# A minibinder against ACR (COG1399) from Prevotellaceae

The target was the Prevotellaceae protein ACR, COG1399, possibly a single domain of it.

Target sequence: MGSSEVYKIDLKALEQGQNVLEFDFDDAFFQSLETAEVQHGRLHTTVTVNRTDDYFDLDFHTVGSVVVPCDLCLDDMDQPIEADCRMAAKFGESYSEEDDLVTVAEEEGILDIAWFVYESIELNIPIKHVHAPGKCNPAMISMLEAHSATRSSGDEDENAVDPRWEALSDLRLEE

Starting binder, 63 residues in three helices: MENFTPREKRLLRRNLARFRRLMRKARKRGYSFEQFMKKYKPFFESHKFFRYLYEKIKKIAAQ

Co-folded model of the target and the binder:
């Protein structure tokens, strides 16, 4: 994911109780992640880490914007982002992730936050995102109106009960 | 997981955990299965260890 030392927290060096860390994210961050959709953004993340012995409660608060295509006119738009993410970390023999808990190898003690911030940003882009009223590219709107006379109204798949979700949840790595 | 090194197996397990977490959170935000797959297909295709899982995921998506 991100390979920069900038997005790493030395958990061993944190004080007991509250620690506050701040990180900035820009285009280079997104380009380093090889994502296909978001290539541009500018965001600031505040990470509040509450350490109790060797257990770490982390709260990420990210504010900024990213560039995404408008779902109506397809031209680029600035999407404001305000995202919160909570996770926990602890030490163990080797690195692992399970749900919102990250186990970090104790001999290293380093937590790379790049993926968790990216995940939080991506999930907080609205499923449908459009320019403010009247702000769409008029040329793009005219082109779309010339090709599409009728709006489709059945685009809400109303259920998370699609059986394929269950099949994905059961996906396992074979030994 | 045929001839992956121990390090590669750890990365694959990590990436599966990341995928499951992303899926759970996307469902909670109201993504349909098709919306989820469309948005994250380029990511699955571009990463070596996600590519390994992607063939299995494609079979499920085709159901």
């Amino acid at each position: 994911m991100g390979s920069s030392e900038v997005y790493k927290i030395d958990l061993k060096a944190l004080e007991q109780g509250q620690n506050v860390l701040e990180f900035d994210f820009d285009d280079a961050f997104f380009q380093s992640l090889e994502t296909a959709e978001v290539q541009h953004g500018r965001l600031h993340t505040t990470v509040t880490v509450n350490r109790t012995d060797d257990y770490f409660d982390l709260d990420f608060h990210t504010v900024g914007s990213v560039v995404v295509p408008c779902d109506l006119c397809l031209d680029d738009m600035d999407q404001p982002i305000e995202a919160d993410c909570r996770m926990a970390a602890k030490f163990g023999e080797s690195y692992s992730e399970e749900d919102d808990l990250v186990t970090v190898a104790e001999e290293e003690g380093i937590l790379d936050i790049a993926w968790f911030v990216y995940e939080s940003i991506e999930l907080n882009i609205p499923i449908k995102h459009v320019h403010a009223p009247g702000k769409c590219n008029p040329a793009m709107i005219s082109m779309l109106e010339a090709h599409s006379a009728t709006r489709s109204s059945g685009d809400e798949d109303e259920n998370a009960v699609d059986p394929r979700w269950e099949a994905l949840s059961d996906l396992r790595l074979e030994e | 997981m045929e001839n992956f090194t121990p390090r590669e197996k750890r990365l694959l397990r990590r990436n599966l955990a990341r995928f499951r977490r992303l899926m759970r959170k996307a469902r909670k935000r109201g993504y349909s299965f098709e919306q989820f797959m469309k948005k994250y297909k380029p990511f699955f295709e571009s990463h070596k260890f996600f590519r390994y899982l992607y063939e299995k995921i494609k079979k499920i998506a085709a159901q």

The site combined an acidic patch (Glu97, Asp99, Asp100), a helix bearing Trp115, Glu119, Glu122 and Leu123, and a C-terminal stretch with Trp165, Leu168, Leu171 and Leu173. Every structure and binding outcome here was computed, not measured.

## The acidic patch and C-terminal stretch

R18F/H47N replaced binder Arg18, which formed a salt bridge with target Glu97 and lay against Trp115, and binder His47, which touched target Glu34. In simulations, this mutant was predicted to bind far less favorably than the starting design. No reliable pose emerged. Losing the charge pair may have contributed.

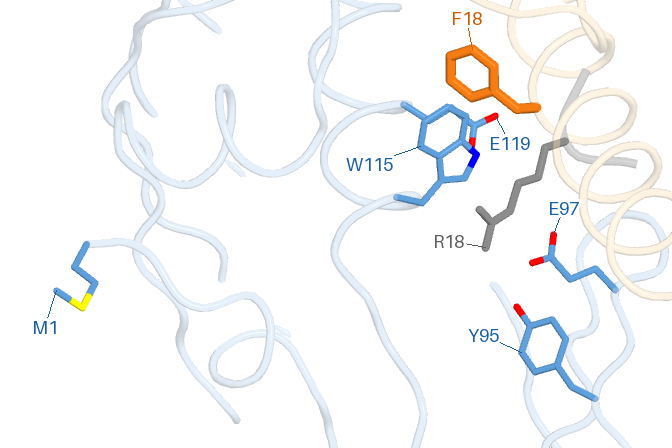
R18F near target Glu97 and Trp115, with the old side chain gray, the new one orange and target residues blue. Only one of the repeated predictions is pictured each time, with dashes for its possible hydrogen bonds; a bond that most other predictions lack is treated as absent in the text.

R20K/S46K changed binder residues that hydrogen-bonded to the target backbone, Arg20 at Leu171 and Ser46 at Glu34. The pair improved predicted affinity and was kept. Lys20 bonded to the backbone of both target Ser169 and Leu171, while Lys46 rested against target Thr35. Lysine's flexible chain may suit those backbone carbonyls, though neither substitution was tested alone.

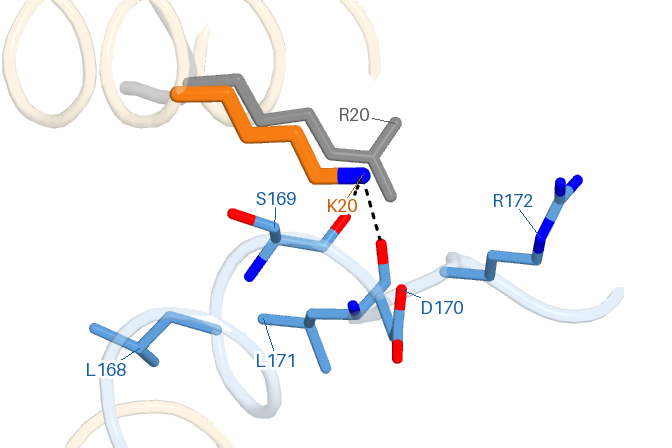
R20K beside target Ser169 and Leu171.

In A17R/S32V/M37Y, binder Ala17 had touched target Glu97, Ser32 had grazed target Glu156, Asn159 and Trp165, and Met37 had grazed target Leu168. The mutant was predicted to bind far more loosely than the best design so far. It had no dependable pose. All three side chains grew, so crowding was one possibility.

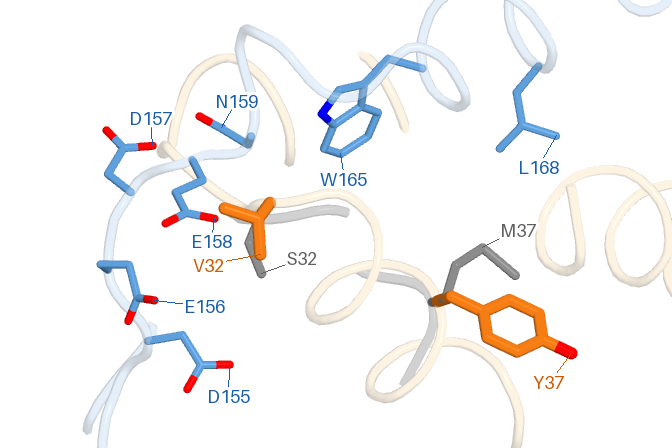
S32V and M37Y laid onto the earlier pose, near target Asn159, Trp165 and Leu168.

## The target helix and its surroundings

R13S/F43W altered binder Arg13, which touched target Leu173 and paired with Glu175, and binder Phe43, which lay against target Thr35 and Trp115. Predicted binding was essentially unchanged, and the mutant was not kept. Ser13 lost the salt bridge, while Trp43 spread across target Trp115, Tyr118 and Glu122. A loss and a gain may have canceled.

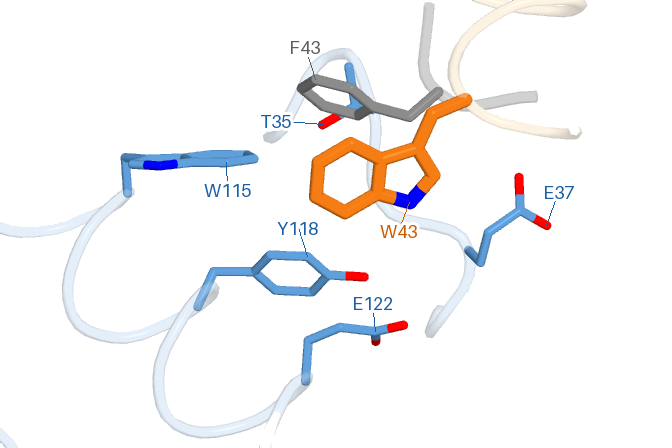
F43W among target Thr35, Trp115, Tyr118 and Glu122.

K25I/R29F/Y40F acted around target Leu123, which all three binder residues touched, Tyr40 only faintly. Lys25 also paired with target Asp100 and Glu119, and Arg29 hydrogen-bonded to target Asn124 and the Leu123 backbone. The modeled complex was greatly destabilized. The binder shifted, bringing all three new side chains against target Leu74 and giving up contacts with target Glu97. Removing polar anchors probably let a different hydrophobic patch compete.

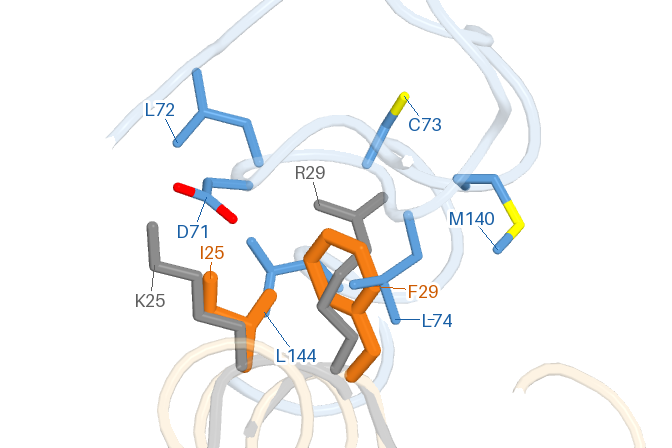
R29F and K25I near target Asp71, Leu72, Leu74 and Met140, with the old binder laid onto the new pose.

L11F/M37L/K39W/K56D removed binder Lys39, a salt-bridge partner of target Glu122, and binder Lys56, which touched target Leu171. Binder Leu11 had no steady contact, and Met37 only skimmed target Leu168. The mutant was computed to bind far less favorably and found no convincing pose. Trading two lysines for tryptophan and aspartate plausibly suited this acidic target poorly.

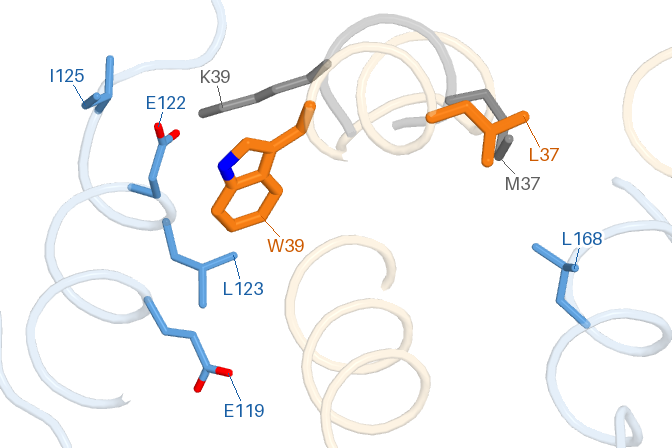
K39W and M37L laid onto the earlier pose, near target Glu122 and Leu168.

F19M/R29K/I57L changed binder Phe19 and Ile57, both against target Leu168, and binder Arg29, bonded to target Leu123 and Asn124. Predicted affinity improved, making this the best design so far. Leu57 kept its contact, Lys29 kept the Asn124 hydrogen bond, and Met19 had no steady partner. Binder Phe50 newly reached target Trp115. Subtle repacking may have helped, but the contacts gave no clear explanation.

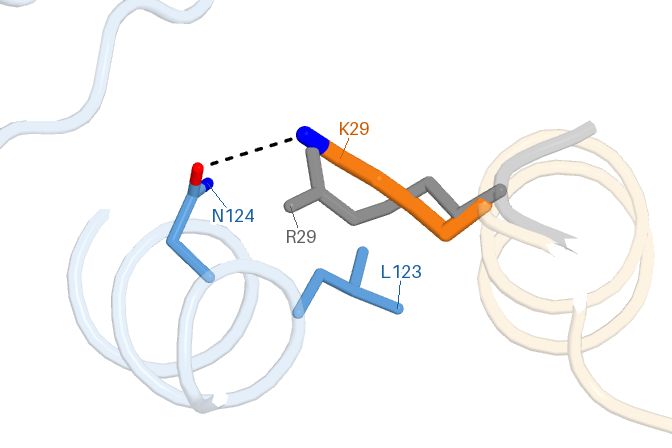
R29K beside target Leu123 and Asn124.

A17V/E34R/F43Y involved binder Ala17 against target Glu97, binder Glu34 paired with target Arg164, and binder Phe43 against target Thr35 and Trp115. The result was a looser binder in the prediction. Val17 kept its contact and Tyr43 added a hydrogen bond to Thr35, but Arg34 switched to target Glu156, and binder Phe50 left Trp115. Reversing the charge beside Arg164 may have outweighed the new bonds.

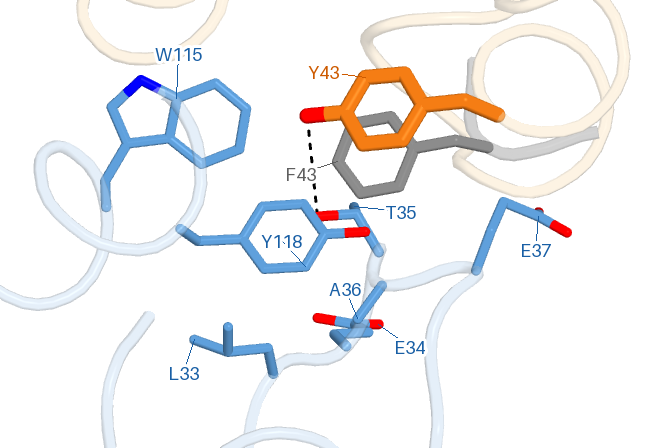
F43Y near target Thr35, Trp115 and Tyr118.

## Along the binder's first helix

In R13N/L16K/R21K/F36W, binder Arg13 had touched target Leu173, Leu16 target Leu171 and Leu173, and Phe36 target Trp165. Binder Arg21 had bridged target Glu97 and Glu119. Predicted binding was sharply weakened. Lys21 paired with target Asp100 and Glu119, abandoning Glu97, and Lys16 hydrogen-bonded to the target backbone. Asn13 scarcely reached Leu173, while Trp36 stayed on Trp165. Possible costs were the lost Glu97 bridge and a charge placed among leucines.

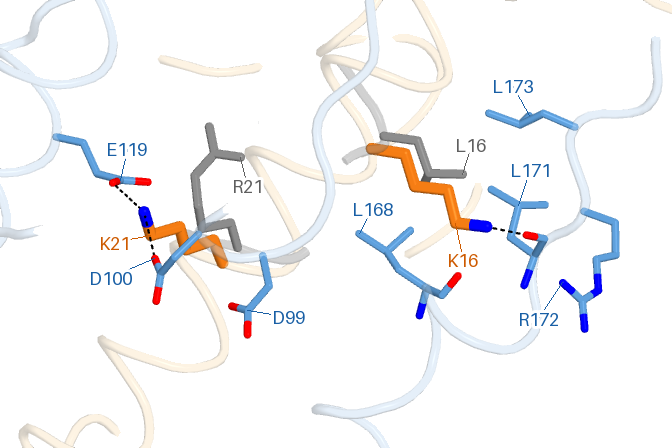
R21K and L16K with target Asp100, Glu119, Leu171 and Leu173.

K9R/R18G/K29Q/L53I took away binder Arg18, on target Glu97 and Trp115, and binder Lys29, bonded to target Asn124. Binder Lys9 had no steady contact, and Leu53 brushed target Leu171 and Leu173. When modeled, the complex was severely destabilized, with no trustworthy pose. Both mutants lacking Arg18 fared this way, suggesting that it mattered, although each carried other changes.

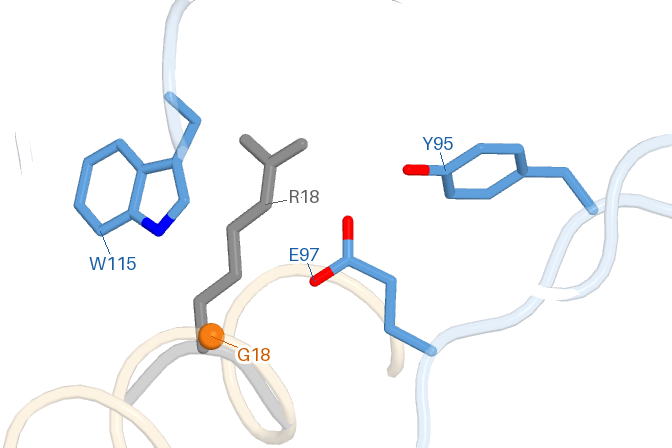
R18G laid onto the earlier pose, near target Tyr95, Glu97 and Trp115.

## Around target Trp115 and Trp165

M23G/E34D/Y40F/F43I changed binder Met23, against target Trp165 and Leu168, and binder Glu34, paired with target Arg164. Binder Tyr40 had grazed target Glu122 and Leu123, and Phe43 had touched target Thr35 and Trp115. The mutant was predicted to bind more favorably and became the best design so far. Gly23 made little contact, and Asp34 kept the salt bridge. Phe40 settled against Glu122 and Leu123, Ile43 added target Tyr118, and binder Leu22 gained Trp115. Smaller side chains may have let the helices sit closer.

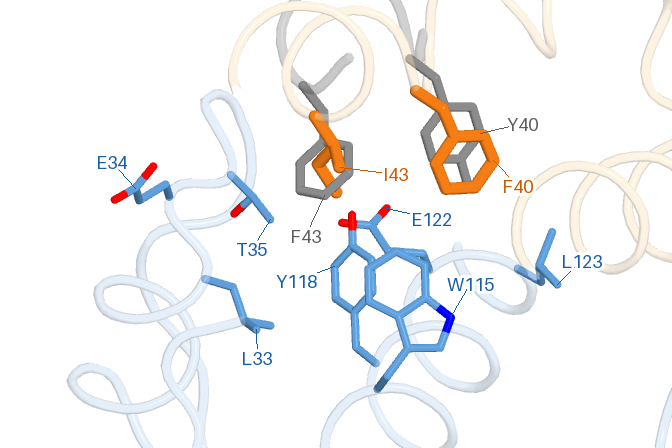
F43I and Y40F against target Thr35, Trp115, Tyr118, Glu122 and Leu123.

In E2K/M19F/G23A/H47N, binder Glu2 had no steady partner, Met19 touched target Leu168, Gly23 skimmed target Trp165 and Leu168, and His47 touched target Glu34. Predicted affinity was compromised. Phe19 and Ala23 both met Leu168, and Ala23 also Trp165, but Lys2 and Asn47 had no lasting contacts. Binder Leu16 lost target Arg172, and Phe50 lost target Trp115. Added bulk may have nudged the helices out of place.

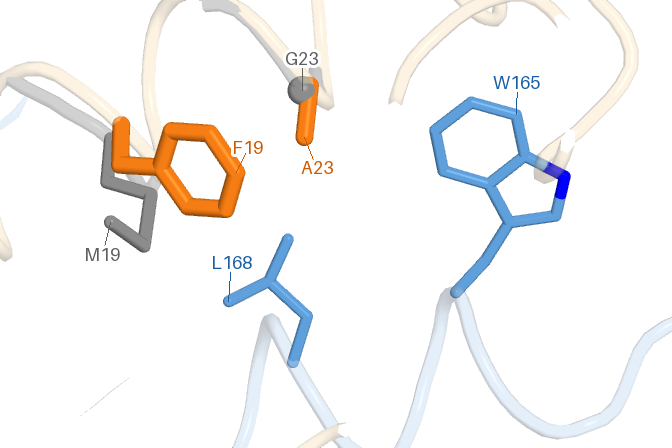
G23A and M19F beside target Trp165 and Leu168.

R13M/K29R/I43D/A61G replaced binder Arg13 on target Leu173, Lys29 on target Leu123 and Asn124, Ile43 on target Thr35, Trp115 and Tyr118, and Ala61 on target Arg164. This mutant was expected to bind more loosely. Met13 kept its contact, Arg29 regained the Leu123 backbone bond, and Gly61 nearly lost Arg164. Asp43 retained only a hydrogen bond to Tyr118, probably a poor exchange for nonpolar packing against aromatic rings.

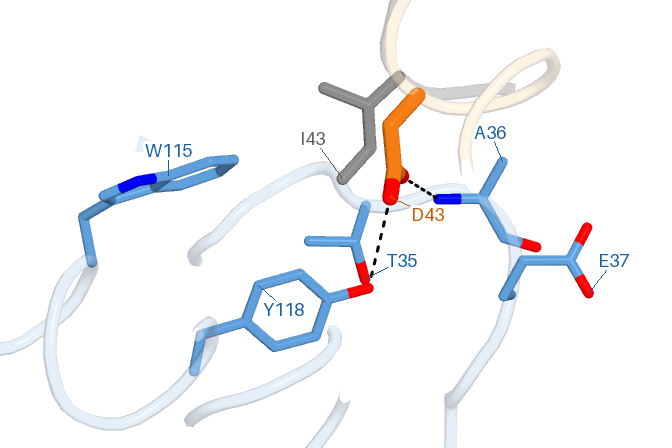
I43D near target Thr35, Trp115 and Tyr118.

## The target's C-terminal stretch and acidic loop

F49E/I60L altered binder Phe49, which had no steady target contact, and Ile60, which touched target Ala167. Predicted binding stayed about the same, and the pair was not adopted. Glu49 remained out of contact and Leu60 still met Ala167, suggesting that both positions were tolerant.

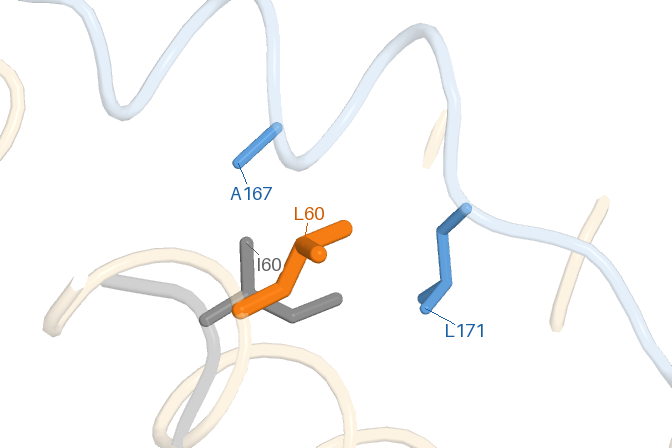
I60L near target Ala167 and Leu171.

In L12K/L16I/P42Q, binder Leu12 had brushed target Leu173, Leu16 had covered target Leu171, Arg172 and Leu173, and Pro42 had touched target Ala36. The modeled complex was destabilized. Lys12 reached Leu173 and Gln42 moved to target Glu37, but Ile16 lost Arg172. Binder Leu22 and Ile43 also lost target Trp115 and Tyr118, respectively, hinting at poorer seating across the interface.

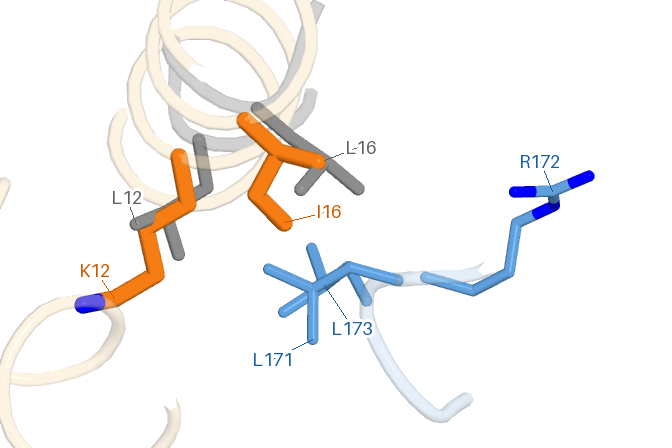
L16I and L12K along target Leu171, Arg172 and Leu173.

R14E/N15R/R21M/R24Y removed binder Arg14, against target Tyr95 and Glu97, Arg21, paired with target Glu97 and Glu119, and Arg24, paired with target Asp99 and Asp100. Binder Asn15 had no steady contact. In simulations, the mutant was predicted to bind far less favorably, without a credible pose. One added arginine presumably could not make up for three taken from the acidic patch.

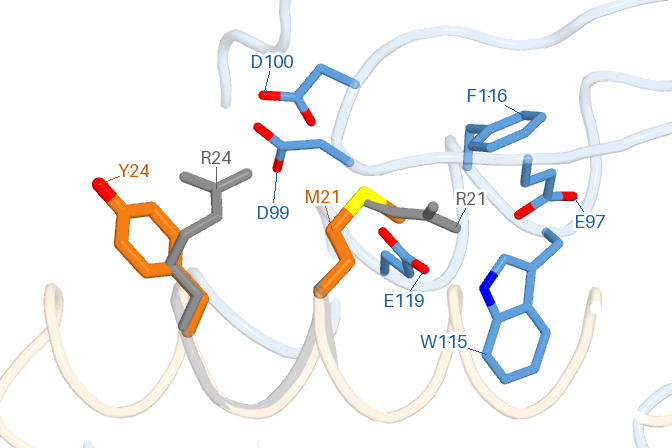
R21M and R24Y laid onto the earlier pose, near target Glu97, Asp99, Asp100 and Glu119.

## The resulting interface

The best design overall carried F19M/R20K/M23G/R29K/E34D/Y40F/F43I/S46K/I57L. It was predicted to bind far better than the start, with a confidently modeled interface.

Final sequence: MENFTPREKRLLRRNLARMKRLGRKARKKGYSFDQFMKKFKPIFEKHKFFRYLYEKLKKIAAQ

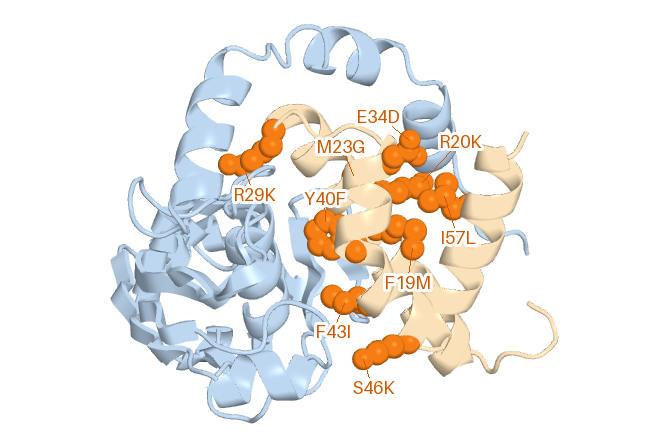
The final complex, with the target pale blue, the binder pale orange and side chains that differ from the start as orange spheres.

Every mutant combined substitutions, so preferences at single positions remained inferences. The predictions favored positive side chains facing the target's acids: binder Arg18, Arg21, Arg24 and Lys25 at Glu97, Asp99, Asp100 and Glu119, and binder Lys39 at Glu122. They also favored an acid at binder position 34 opposite target Arg164, and lysines at 20 and 29 for hydrogen bonding.

Nonpolar packing carried much of the rest. Binder Leu22, Phe40 and Ile43 covered the target helix from Trp115 to Leu123. Binder Leu16, Phe33, Phe36 and Leu57 met the stretch from Trp165 to Leu173, with little bulk at binder positions 19 and 23. The predictions argued against stripping positive charge from the acid-facing positions, reversing the charge at binder position 34, or putting charged groups at binder positions 16 and 43.